# Designing an antibody against an FDX-ACB domain

The antibody covers a patch of β-strands and loops, together with the end of the chain, on the FDX-ACB domain of the phenylalanine–tRNA ligase beta subunit from Geobacter sulfurreducens. All structures and binding effects described here are computed, and none is a laboratory measurement.

Target: SRFPDTFRDIAILVADETPAADIVRCIDGLRIREIESAAVFDLYKGVHVPEGKKSIAVRVRYRSTEKTLSDDEVSPLHQKVVDSLVAKLGATIR

Starting Fv: VH: EVQLVESGGGLVKPGGSLKLSCAASGFTFSEYAMSWVRQSPEKRLEWVATITNGGSSTYYPDSVKGRFTISRDNAKNTLYLQMSSLRSDDTAIYYCTRSDPFLGALAYWGQGTILTVSS VL: DIVVTQSPKFMSTSAGDRVSITCKARQDISNLLNWYQQKPGQSPKLLIYRASNRNTGVPDRFTGSGSGTDFTLTISSVQSEDVADYFCQQTKSYPLTFGAGTKLELK

The prefixes H: and L: mark the antibody's heavy and light chains, each numbered sequentially. Unprefixed residues belong to the target, so H48 is a target histidine. Each variant is built on and compared with the working design, the best one so far.

## 1. H:G104S

With H:G104S, in CDR-H3, predicted binding is weaker. The glycine only grazes Y44 and H48, and the serine variant cannot be placed reliably on the target. A small polar group may be unwelcome beside these rings, but that is only an inference.

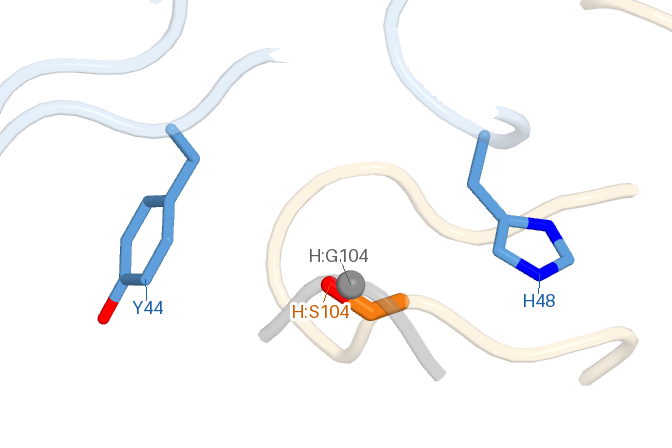
H:G104S near Y44 and H48, with the old side chain gray, the new one orange and target residues blue. Here and below, any dashes link polar atoms that lie close in one sampled model; the description keeps to bonds found in a majority of the models.

## 2. H:G104D and L:T91D

The pair H:G104D and L:T91D scores far below the working design. L:T91, in CDR-L3, originally rests against H48 and hydrogen-bonds to it, while H:G104 lies nearby. The variant has no dependable binding geometry. Burying carboxylates around this histidine could be costly, though neither replacement can be blamed individually.

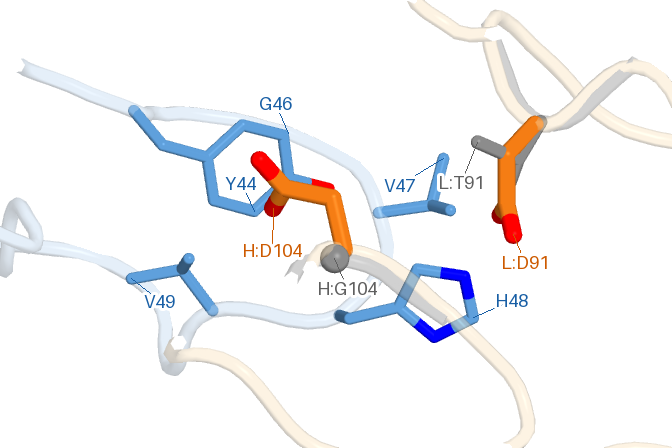
H:G104D and L:T91D overlaid on the earlier pose, with Y44 and G46 through V49.

## 3. L:R50E

L:R50E, in CDR-L2, is expected to reduce affinity sharply. The arginine forms a salt bridge with D42 and lies against Y44; with glutamate, the position of the antibody becomes uncertain. Reversing the charge probably turns attraction to D42 into repulsion. We still have the starting design.

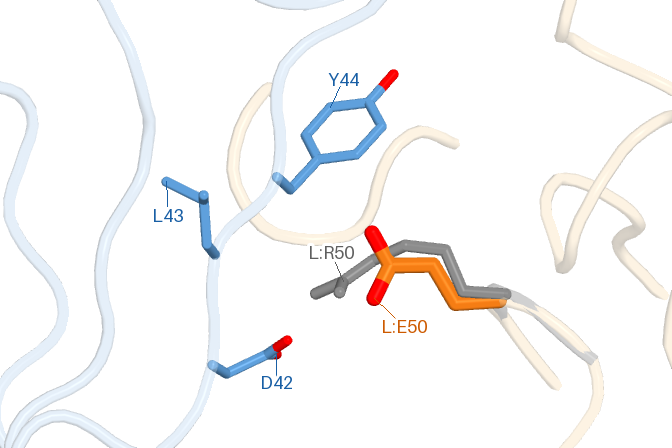
L:R50E superimposed on the earlier pose beside D42, L43 and Y44.

## 4. H:T52K

H:T52K, in CDR-H2, is predicted to be beneficial and becomes the working design. Threonine makes no consistent target contact, whereas lysine hydrogen-bonds to the backbone of V47 and V49. Its length and terminal amine appear well suited to reaching the loop's carbonyl oxygens.

Its neighbours engage too. H:N53 meets P50 and bonds to the E51 backbone, and H:S57 hydrogen-bonds to E51, although L:R50 loses contact with Y44.

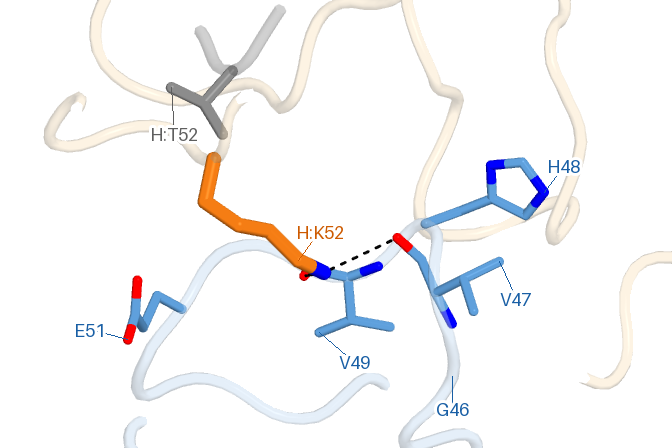
H:T52K with G46, V47, H48, V49 and E51.

## 5. H:L103Q

H:L103Q, in CDR-H3, is predicted to be neutral. Leucine and glutamine each just brush R94. Such a peripheral contact may explain why a polar side chain can stand in for a hydrophobic one. The working design keeps leucine.

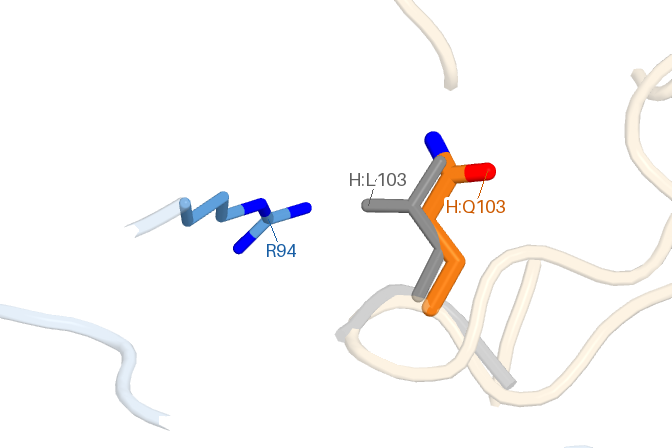
H:L103Q next to R94.

## 6. H:F102W and H:G104I

Combining H:F102W and H:G104I in CDR-H3 gives what is expected to be a much stronger binder, and both are carried forward. Phenylalanine contacts A11, I12, L13 and R94. Tryptophan covers the same surface, extends to T92 and I93, and hydrogen-bonds to the T92 backbone, which phenylalanine's ring cannot do. Isoleucine settles against Y44, where glycine had little to offer.

Elsewhere, H:D100 lies against R94 and shows the salt bridge seen at the start. H:K52 trades its V47 backbone bond for one to G46, and L:Y94 loses a bond to the V47 backbone.

The credit cannot be divided between the replacements. Still, a position that accommodates isoleucine suggests that the earlier serine suffered from polarity rather than size.

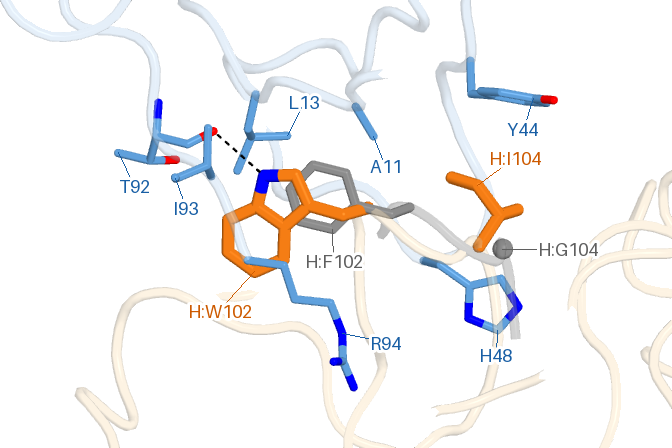
H:F102W and H:G104I among A11, L13, Y44, H48, T92, I93 and R94.

## 7. H:L103I

H:L103I leaves predicted binding essentially unchanged. Leucine now rests against R94, and its isomer does likewise. R94 gains a hydrogen bond from L:N55 and loses one from H:Y108. The exact branching at position 103 seems unimportant, and leucine stays.

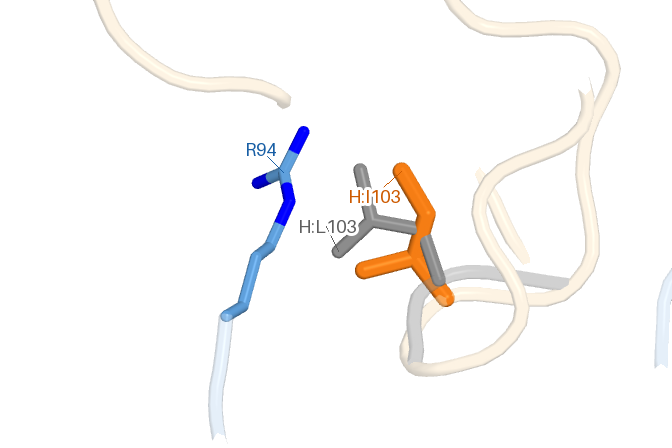
H:L103I alongside R94.

## 8. H:I104T and H:L106K

Together, the CDR-H3 replacements H:I104T and H:L106K are predicted to be strongly deleterious. Isoleucine contacts Y44 and leucine contacts H48, but neither new residue keeps a steady hold on the target. The antibody shifts, and H:S99 loses its contact and hydrogen bond with H48.

In CDR-H2, the backbones of H:G54 and H:G55, along with H:S56, bond to E51 in place of H:S57. These new bonds apparently cannot make up for the lost contacts with the rings. The separate cost of each replacement is unknown.

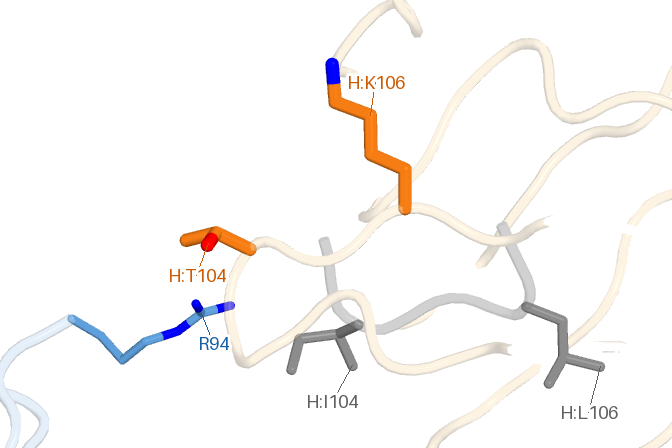
H:I104T and H:L106K, with the old binder overlaid on the new pose and R94 drawn.

## 9. H:D100S

Predicted binding is far weaker with H:D100S. This CDR-H3 aspartate sits against R94 and forms a salt bridge with it, whereas the serine variant yields no trustworthy complex. Serine is short and uncharged, so the result suggests that the ion pair helps anchor the loop.

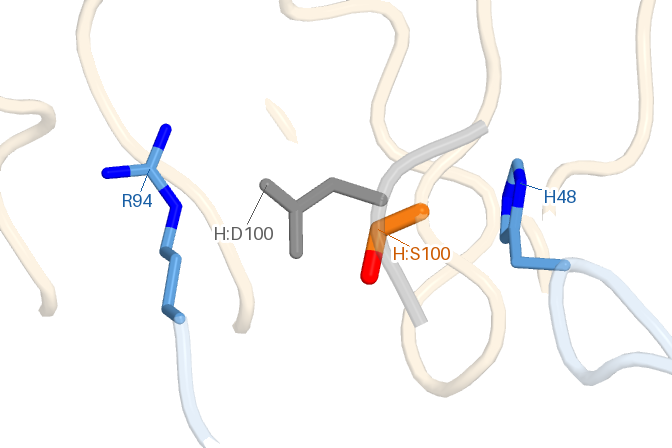
H:D100S placed on the earlier pose, with H48 and R94.

## 10. L:Y94G

L:Y94G, in CDR-L3, is expected to enhance affinity and joins the working design. Tyrosine leans on V47, while glycine has no lasting target contact. However, H:T50, H:K52 and H:Y59 now close around V47. Nonpolar contacts of L:R50 with Y44 and of L:T91 with H48 are lost.

Removing the ring plausibly lets V47 sit better against the heavy chain. A residue can touch the target and still stand in the way of a better fit.

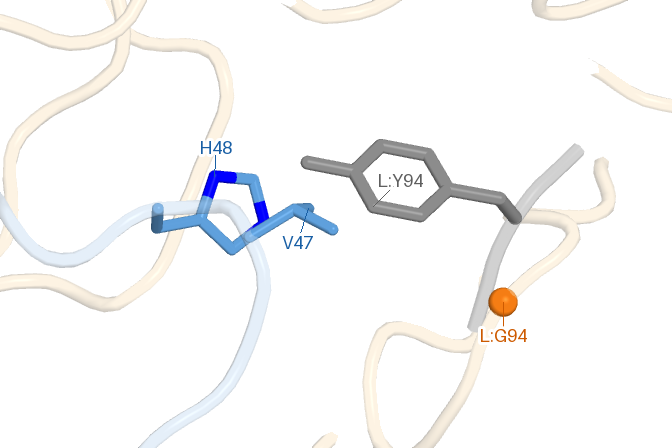
L:Y94G near V47 and H48.

## 11. H:P101R

H:P101R, in CDR-H3, scores well below the working design. Proline nestles among L13, V49 and P50, and its backbone hydrogen-bonds to S55. The arginine variant has no reliable placement. A long, charged side chain probably fits this nonpolar recess poorly, and losing proline may also loosen the loop.

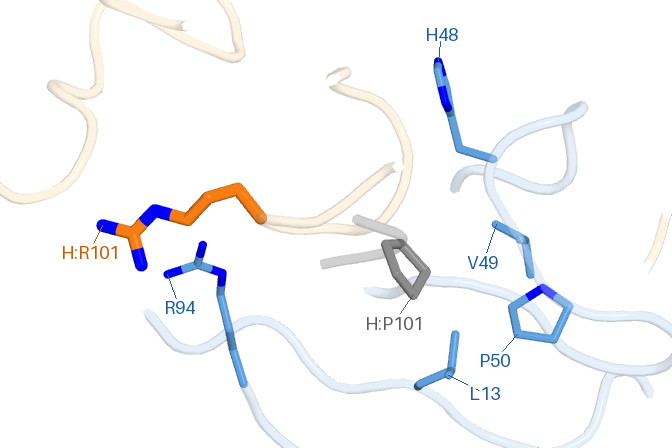
H:P101R overlaid on the earlier pose among L13, H48, V49, P50 and R94.

## 12. H:T50I and H:K52E

The CDR-H2 variant carrying H:T50I and H:K52E is expected to be a much weaker binder. Threonine touches V47, while lysine contacts V47 and E51 and bonds to the G46 and V49 backbone. After the replacements, the binding arrangement is unresolved.

Glutamate cannot donate lysine's hydrogen bonds and may repel E51. Isoleucine could also crowd V47, and this variant does not separate the two explanations.

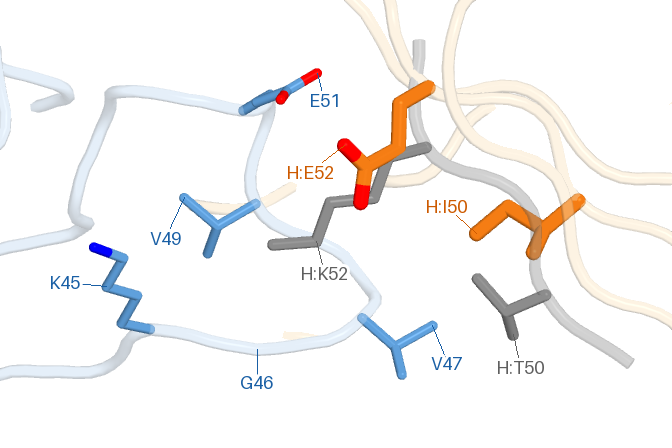
H:T50I and H:K52E with K45, G46, V47, V49 and E51.

## 13. H:D100E

H:D100E is predicted to be deleterious. Glutamate preserves both aspartate's contact and its salt bridge with R94. L:N55 gains a hydrogen bond to R94, while L:L32 loses touch with Y44.

These contacts do not clearly explain the decline, though the extra methylene may disturb the fit. Taken with the larger penalty for serine, this suggests that both charge and length matter.

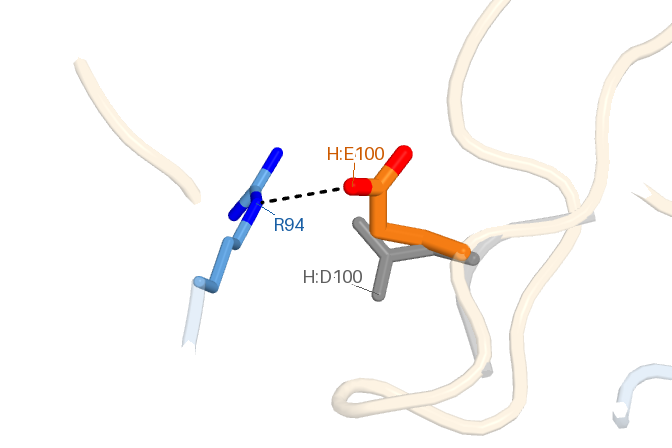
H:D100E beside R94.

## 14. H:L103F and H:Y108Q

With H:L103F and H:Y108Q, both in CDR-H3, the variant scores below the working design. Phenylalanine lies against R94 as leucine does. Tyrosine's marginal contact with R94 disappears with glutamine, and L:N31 loses its hydrogen bond to D42.

The cause is unclear from these changes. Position 103 tolerates glutamine and isoleucine, but a ring may be too bulky, or H:Y108 may help support the loop.

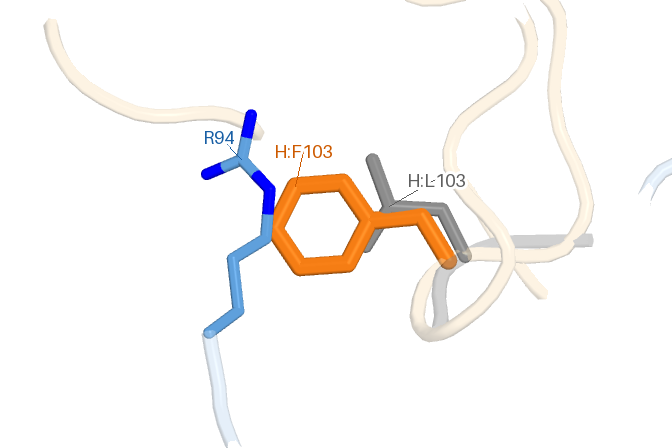
H:L103F against R94.

## 15. H:A33F

H:A33F, in CDR-H1, is expected to reduce affinity greatly. Alanine's methyl group sits against H48, and the phenylalanine variant cannot be positioned with confidence. The likeliest reading is that a large ring takes up space the histidine needs.

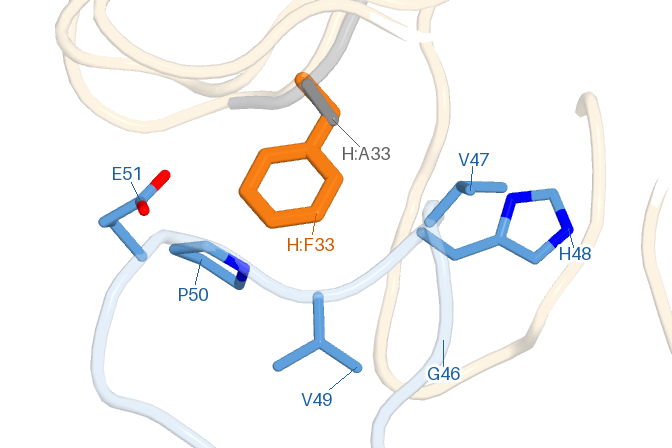
H:A33F superimposed on the earlier pose, with the G46 to E51 loop.

## What this target wants from a binder

The best design carries H:T52K, H:F102W, H:G104I and L:Y94G. Its predicted binding is far stronger than that of the start, and its modelled interface is well defined.

Final Fv: VH: EVQLVESGGGLVKPGGSLKLSCAASGFTFSEYAMSWVRQSPEKRLEWVATIKNGGSSTYYPDSVKGRFTISRDNAKNTLYLQMSSLRSDDTAIYYCTRSDPWLIALAYWGQGTILTVSS VL: DIVVTQSPKFMSTSAGDRVSITCKARQDISNLLNWYQQKPGQSPKLLIYRASNRNTGVPDRFTGSGSGTDFTLTISSVQSEDVADYFCQQTKSGPLTFGAGTKLELK

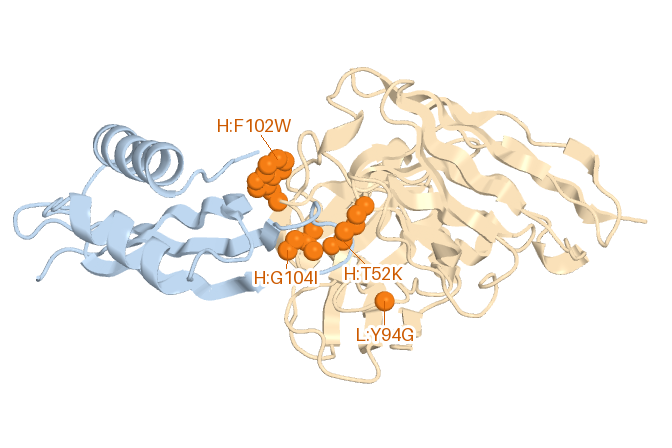
The final complex, with the target pale blue, the binder pale orange and side chains that differ from the start as orange spheres.

On the surface formed by A11 through L13 and T92 through R94, the predictions favor a large aromatic residue that can donate a hydrogen bond, H:W102, although it was tested only together with H:I104. Beside it, they favor a short acid, H:D100, paired with R94, and a compact proline, H:P101, against L13, V49 and P50. Position H:103 is more permissive.

Around Y44 and H48, the favored design offers nonpolar side chains at H:I104, H:L106 and L:L32. It leaves room for the histidine with a small H:A33 and hydrogen-bonds to it through H:S99 and L:T91.

Along the loop from G46 to E51, the predictions favor a long, positive donor, H:K52, supported by H:N53 and H:S57. Glycine at L:94 appears to make room for V47 among H:T50, H:K52, H:Y59 and L:L96.

The predictions argue against acids facing D42 or the loop backbone, polar or charged replacements in the nonpolar contacts around Y44, H48 and L13, added bulk at H:33, and either removing or lengthening the acid that meets R94.